Researcher: An aspartate sits in a loop of our target, a Streptomyces PASTA domain-containing protein, with an antibody arginine and asparagine both reaching for it.

The target sequence is: MAEVSPGVGKQVGTGDTVTLTLSKGPVMVEVPDVVGESVDEATRRLEAAGFEVEEDRGILGFFADEVKGQSVDGGDTAPKGSKITIEIG

The starting antibody Fv, numbered sequentially along each chain, is: VH: EVKLVESGGGLVQPGGSLRLACATSGFKFGLLSFSWVRQPPGKALEWLGFIRRKKYGETTEYSASVKGRFTISRDNSQSSLYLQMNTLRAEDSATYYCARVNVFYGNIFLYWGQGTLVTVSA VL: DIVMTQSPSSLAVSAGEKVTMNCKSSQSLFDINKQKNYLAWYQQKPGQSPKLLIYWASTRHSGVPDRFTGSGSGTDFALTISSVQAEDLAVYYCKQSYSGMTFGGGTKLEIK

In silico complex, binder last:
Amino acid sequence: MAEVSPGVGKQVGTGDTVTLTLSKGPVMVEVPDVVGESVDEATRRLEAAGFEVEEDRGILGFFADEVKGQSVDGGDTAPKGSKITIEIG
Amino acid sequence: EVKLVESGGGLVQPGGSLRLACATSGFKFGLLSFSWVRQPPGKALEWLGFIRRKKYGETTEYSASVKGRFTISRDNSQSSLYLQMNTLRAEDSATYYCARVNVFYGNIFLYWGQGTLVTVSA
Amino acid sequence: DIVMTQSPSSLAVSAGEKVTMNCKSSQSLFDINKQKNYLAWYQQKPGQSPKLLIYWASTRHSGVPDRFTGSGSGTDFALTISSVQAEDLAVYYCKQSYSGMTFGGGTKLEIK
């Protein structure tokens, strides 16, 4: 069992035994705040941060381009590669 | 770790004023909206109002029961939410909670503080 | 303002029993654009702050056990616990967020 290094989670990701501190859970990544942005910009920023993006549109959101909400609030963390849903319209 | 902590509760006389604070940490305060909720001892939860995030101008809305007497404000530089309560009455005696609002799930309260007790008594 | 009425005000059941509690709003909570009801359920255990159980009337929040089921639409909503556990001792509140916000009066669940 590897000893936890100082700092958050740990900065070690090498191939030696120190990497065992990273085997306990998913990599957590900060979710960008995309409320108020266009769908294209929001999608680009979320994908660049390592998330899958899903759109949730109401009937009137068919023609809308503004993100009104996101399933994980901006500034919170979520597992890398996980799905973030954005509400349009 | 998302954390909200209310403070400023205590004993106050009818007609008096009190200012509650909600200190927050573990998230980016300015990006989010907040609400105040109270609960008289042994009674139901009562929504008091909310304040919108910085991007939406930090506008407020209030329940009819406190409109004109209570004011919600925020200080984004100190990651803190406030409730100014004026012209207090016995029926304002309650535990007061602050809560973080999530819009995506329908304006629900995912994170709550532990509450601060306000007692209005002669 | 939207009035929220919960019933019954309290009930007591044995562990393992099924319970259903009701929440009625004075006007529809259904949003035609979103195709969703602005209705949530919160659980408040003794001495604790409330916790979210159900949003959009019928969607369980992450980590909420499958025994909790929200149902209903428009003005009539229900929370069902399919097999009550001892830790379900709490007061349950519905809340509308369609126009302002309003909590119901609560349903107190006791375990015999």

How do they fit together?

Modeller: Every structure and binding effect here is computed, not measured. That aspartate is target D73, in an acidic site. Heavy-chain K28 pairs with target E30, R53 and K55 with target D33, and R100 with target D73 and D76. Heavy-chain F104 lies across target G69, Q70, S71, T85 and E87. Light-chain CDR-L1 meets the target's helical I59 and L60, plus D56 and E87.

Researcher: What happens with heavy-chain F27W, L31F and Y105I?

Modeller: The modelled interface deteriorates sharply, and the variant cannot be placed reliably. At the start, F27 grazes target D76, L31 rests on target D33 and G74, and Y105 hydrogen-bonds to the target S71 backbone. Isoleucine's side chain cannot make that bond, and the larger rings may crowd the site.

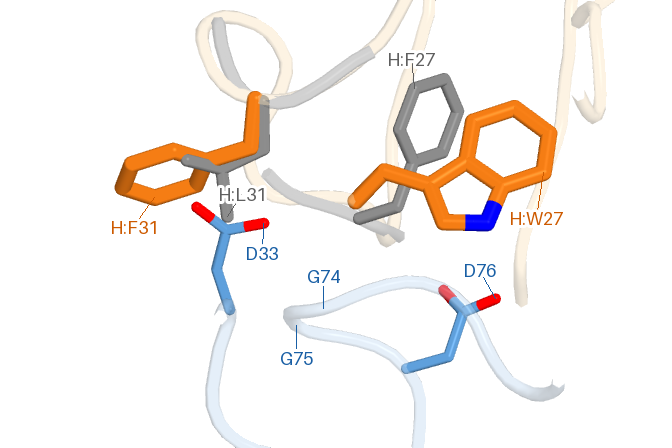
Heavy-chain L31F and F27W overlaid on the starting pose near target D33, G74 and D76, with old side chains gray, new ones orange and target residues blue. In every panel, a dashed line is a polar contact in that particular model; the text counts only contacts that most of the models share.

Researcher: And heavy-chain L31F with R100Y and N102D?

Modeller: Again the modelled interface deteriorates greatly, leaving no trustworthy pose. Tyrosine cannot replace R100's salt bridges to target D73 and D76, and aspartate puts negative charge where N102 hydrogen-bonds to that same D73. Repulsion is plausible, though L31F may contribute.

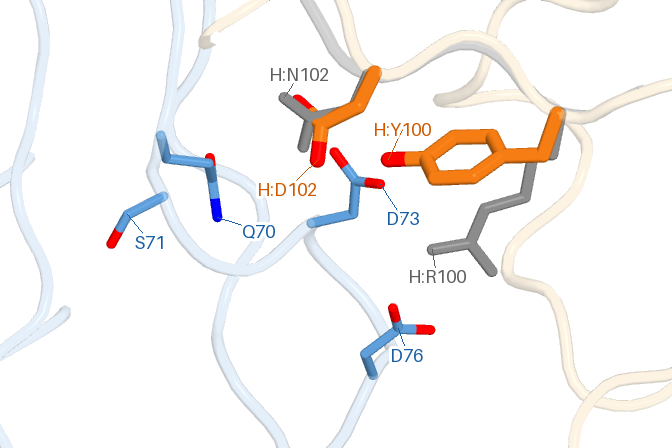
Heavy-chain N102D and R100Y overlaid on the starting pose near target S71, D73 and D76.

Researcher: How about heavy-chain L31V, Y56K and R100L?

Modeller: The modelled interface deteriorates badly, and the binding position becomes uncertain. Valine shortens the side chain against target D33 and G74, lysine replaces the ring against target V35, and leucine removes R100's charge. Any of these could matter.

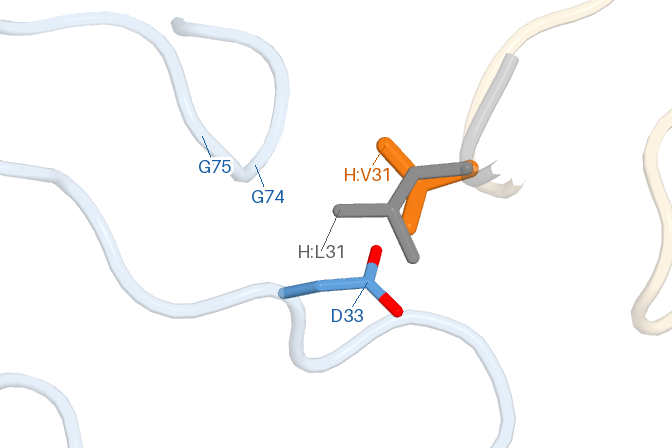
Heavy-chain L31V overlaid on the starting pose near target D33, G74 and G75.

Researcher: What about heavy-chain R53N with light-chain K34H?

Modeller: There is a large deterioration in the modelled interface, with no dependable pose. The original residues form salt bridges to target D33 and E87, respectively. Shorter, largely neutral replacements probably suit those carboxylates poorly.

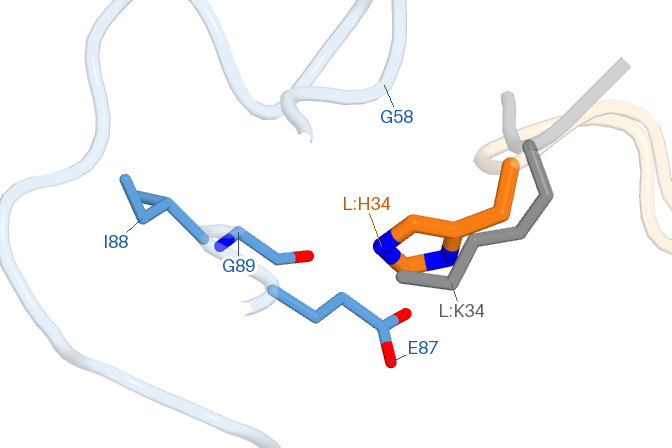
Light-chain K34H near target G58 and E87.

Researcher: Suppose we take heavy-chain K28Y, R100G and V101I?

Modeller: The modelled interface deteriorates steeply, and the pose is unresolved. V101 only skims target D73, but the other mutations remove the charges facing target E30, D73 and D76. R100 looks important, although it never changes alone in these variants.

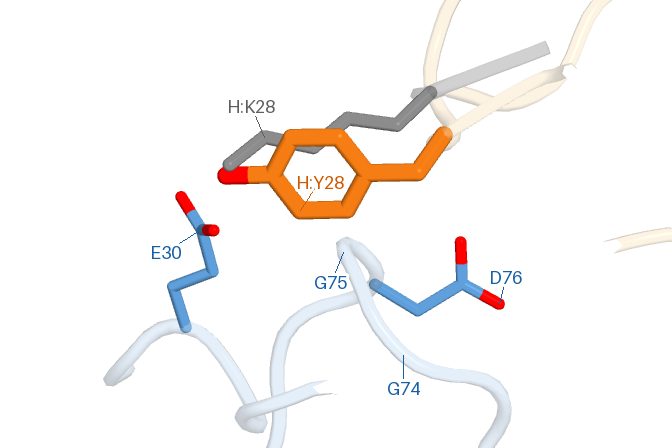
Heavy-chain K28Y overlaid on the starting pose near target E30 and G75.

Researcher: What do heavy-chain N107D and light-chain N33D do?

Modeller: The modelled interface improves, making this the current lead. Like the asparagine, light-chain D33 hydrogen-bonds to the backbone of target I59 and L60, though it loses contact with target G58. A carboxylate may suit backbone amides in this helical stretch. Heavy-chain R53 gains contact with target V35, while position 107 stays off the target, so neither mutation earns sole credit.

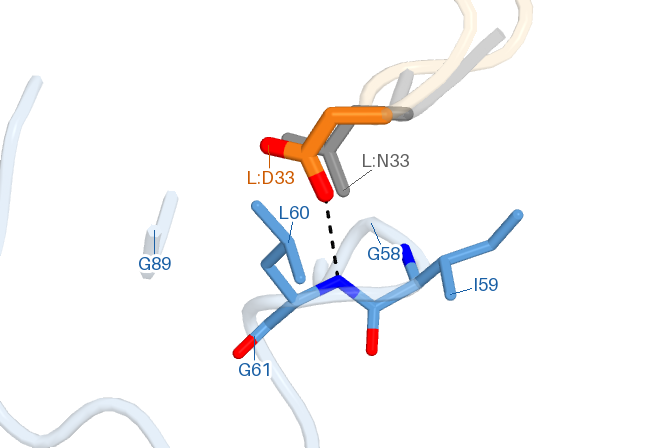
Light-chain N33D near target G58, I59 and L60.

Researcher: On that lead, what about heavy-chain R53G and Y56R?

Modeller: The modelled interface deteriorates markedly. Glycine gives up the salt bridge to target D33 and the contact with target V35. R56 only brushes target V35 and K68, so a positive charge nearby apparently does not compensate. Heavy-chain N102 also trades its bond to target D73 for one to the S71 backbone.

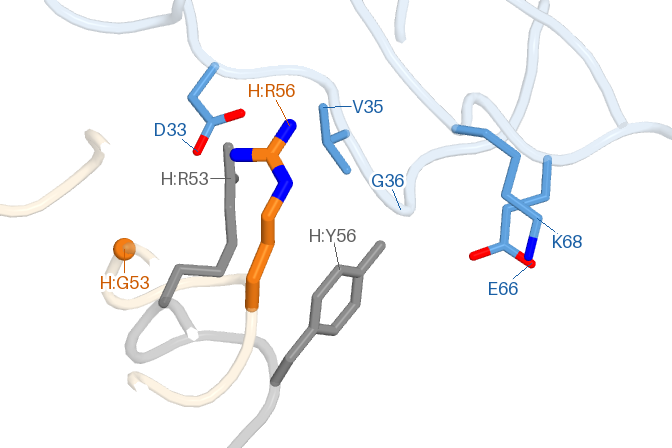
Heavy-chain Y56R and R53G near target D33, V35 and K68.

Researcher: And heavy-chain L32M and N102K with light-chain Q35G?

Modeller: Here the modelled interface improves, and the current lead takes on all three. K102 turns a hydrogen bond with target D73 into a salt bridge and also bonds to the target S71 backbone. M32 rests against target D73 as leucine does, while G35 gives up target I59. Charge complementarity may outweigh the losses, which include heavy-chain Y105's hydrogen bond, but lysine's effect is not isolated.

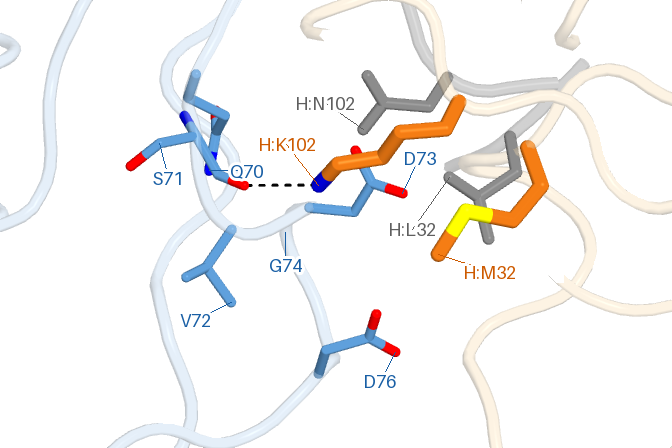
Heavy-chain N102K and L32M near target S71 and D73.

Researcher: What comes of heavy-chain S33E and R53K with light-chain Y38A?

Modeller: The modelled interface deteriorates severely. Despite keeping the charge, K53 makes only glancing contact with target D33, and the salt bridge goes. The other mutated positions stay off the target but may support the loops. Light-chain K36 also loses its pairing with target D56.

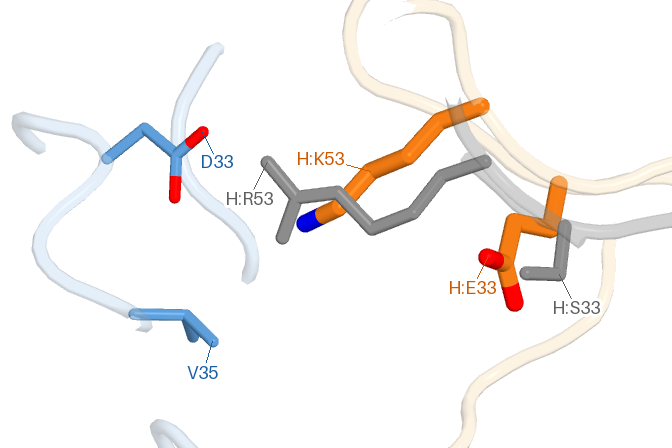
Heavy-chain R53K and S33E near target D33 and V35.

Researcher: What if heavy-chain R53K comes with light-chain Y98L instead?

Modeller: A large deterioration of the modelled interface follows here too. Light-chain position 98 makes no lasting target contact either way, and K53 again loses the salt bridge to target D33. Arginine's longer reach and broad guanidinium group may fit better here.

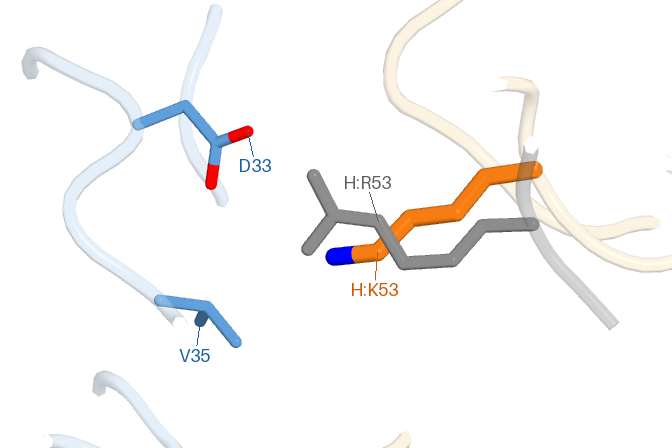
Heavy-chain R53K near target D33 and V35.

Researcher: How do heavy-chain Y56L and I108L fare with light-chain Y98L?

Modeller: The modelled interface deteriorates, though less drastically. Leucine scarcely reaches target V35, which tyrosine's ring covers, and the other mutated positions stay off the target. Heavy-chain K55 gains a salt bridge to target E37 but approaches the like-charged target R45, and heavy-chain K102 loses its salt bridge.

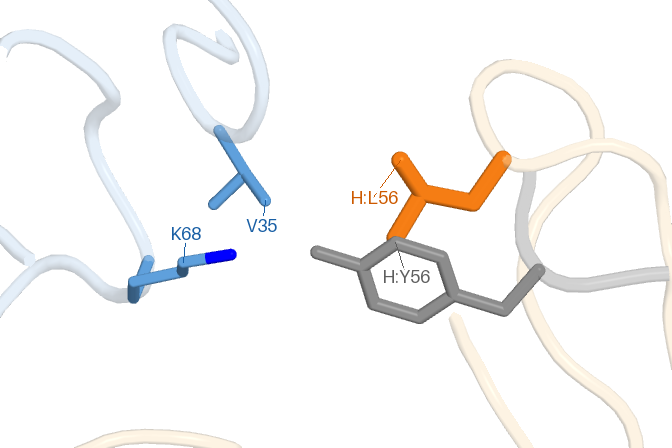
Heavy-chain Y56L near target V35 and K68.

Researcher: And heavy-chain L110V with light-chain Y98L and M101Q?

Modeller: With these the modelled interface improves, and all three join the current lead. None has steady target contact before or after, so the effect is presumably indirect. Heavy-chain K55 gains target V35, Y56 bonds to the target K68 backbone, and F104 regains target G69. However, heavy-chain K102 loses its salt bridge and hydrogen bond, so contacts do not fully explain the gain.

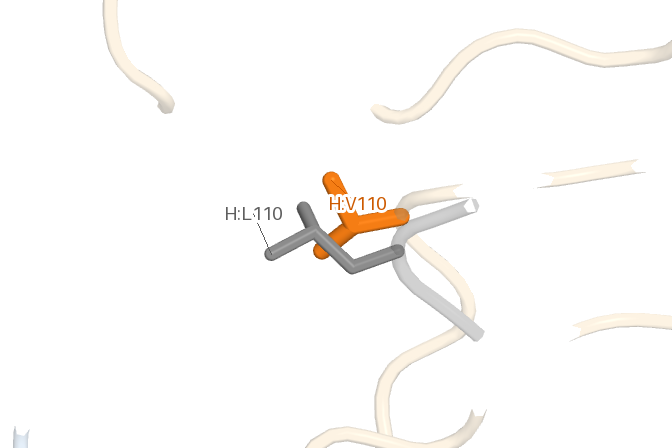
Heavy-chain L110V, with no target residue close enough to draw.

Researcher: What about heavy-chain R53K and I108L with light-chain H61D?

Modeller: The modelled interface deteriorates substantially. This time K53 keeps the salt bridge to target D33, though it loses arginine's contact with target V35. The other mutated positions remain off the target, while heavy-chain K55 again nears target R45. Charge alone seems insufficient at position 53.

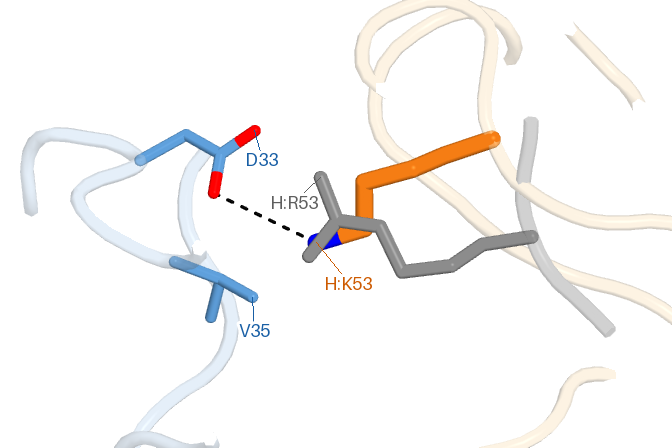
Heavy-chain R53K beside target D33 and V35.

Researcher: And heavy-chain L31S and R53Q with light-chain D33L?

Modeller: The deterioration in the modelled interface is large. Heavy-chain S31 and Q53 only graze target D33, replacing close packing and a salt bridge. Light-chain L33 touches target L60 but loses the hydrogen bonds to the target I59 and L60 backbone. This spot looks hydrophobic, yet probably favors a polar partner.

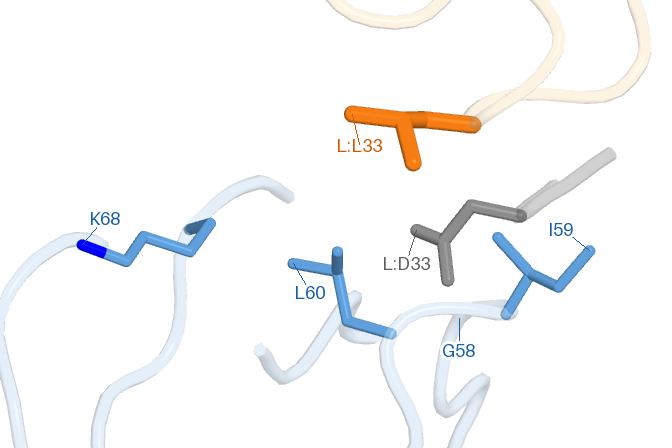
Light-chain D33L near target G58, I59 and L60.

Researcher: What happens with heavy-chain L31T, R53F and K55L?

Modeller: The modelled interface deteriorates heavily, and no reliable pose emerges. In the current lead, all three residues meet target D33, with R53 and K55 forming salt bridges. Their hydrophobic replacements probably leave that carboxylate without a partner.

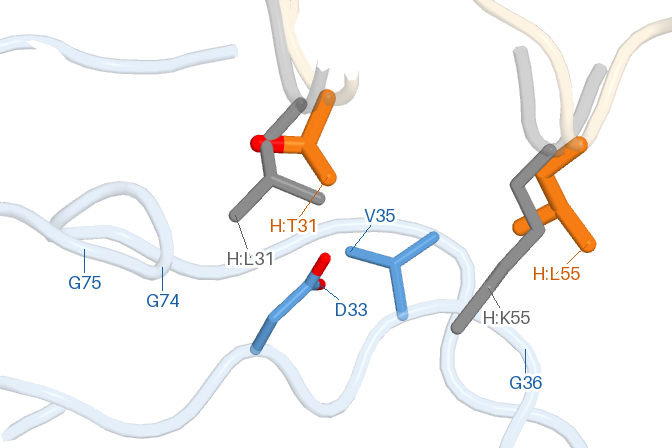
Heavy-chain L31T and K55L overlaid on the current lead's pose near target D33, V35 and G74.

Researcher: How about heavy-chain M32F and Y105S with light-chain D33E?

Modeller: The modelled interface deteriorates considerably. Heavy-chain F32 still rests on target D73, and light-chain E33 still bonds to the backbone of target I59 and L60. Heavy-chain S105, however, loses tyrosine's packing and hydrogen bond at target S71. That is the clearest loss, and heavy-chain K102 regaining its bonds evidently does not offset the changes.

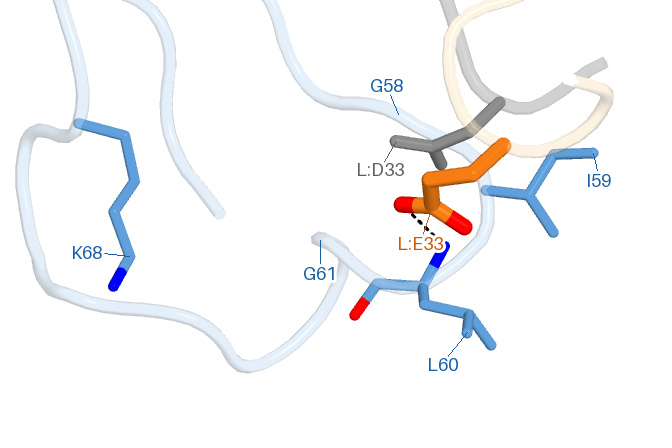
Light-chain D33E near target G58, I59 and L60.

Researcher: Which design is best overall?

Modeller: The one carrying heavy-chain L32M, N102K, N107D and L110V, and light-chain N33D, Q35G, Y98L and M101Q. Its modelled interface is confidently placed and greatly improves on the start.

Its sequence is: VH: EVKLVESGGGLVQPGGSLRLACATSGFKFGLMSFSWVRQPPGKALEWLGFIRRKKYGETTEYSASVKGRFTISRDNSQSSLYLQMNTLRAEDSATYYCARVKVFYGDIFVYWGQGTLVTVSA VL: DIVMTQSPSSLAVSAGEKVTMNCKSSQSLFDIDKGKNYLAWYQQKPGQSPKLLIYWASTRHSGVPDRFTGSGSGTDFALTISSVQAEDLAVYYCKQSLSGQTFGGGTKLEIK

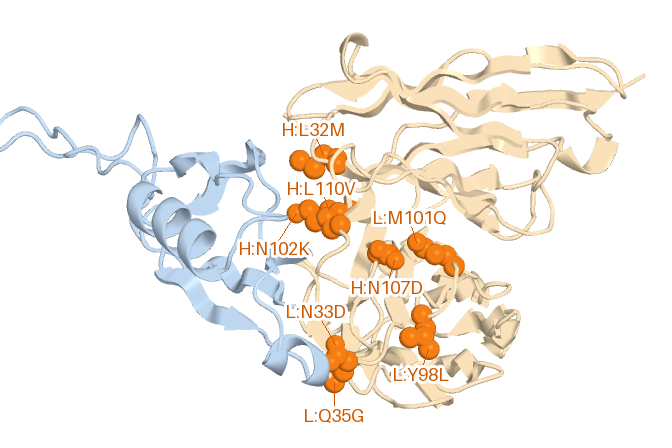
The final complex, with the target pale blue, the binder pale orange and side chains that differ from the start as orange spheres.

Researcher: So what does this target want from a binder?

Modeller: The predictions favor positive side chains facing its acids: heavy-chain K28 at target E30, R53 and K55 at target D33, R100 at target D73 and D76, and light-chain K34 at target E87. Every variant replacing heavy-chain R53 or R100 fares far worse, even with lysine at 53.

They also favor aromatics, with heavy-chain Y56 against target V35, Y105 at target S71, and F104, never varied here, across the strands. Heavy-chain L31 and M32 supply aliphatic packing near target G74 and D73, and light-chain position 33 suits a short hydrogen-bond acceptor facing the target I59 and L60 backbone.

The changes to avoid appear to be neutralizing those charges, shrinking the tyrosines and placing an acid beside target D73. Since the mutations come in groups, each single-position preference remains an inference.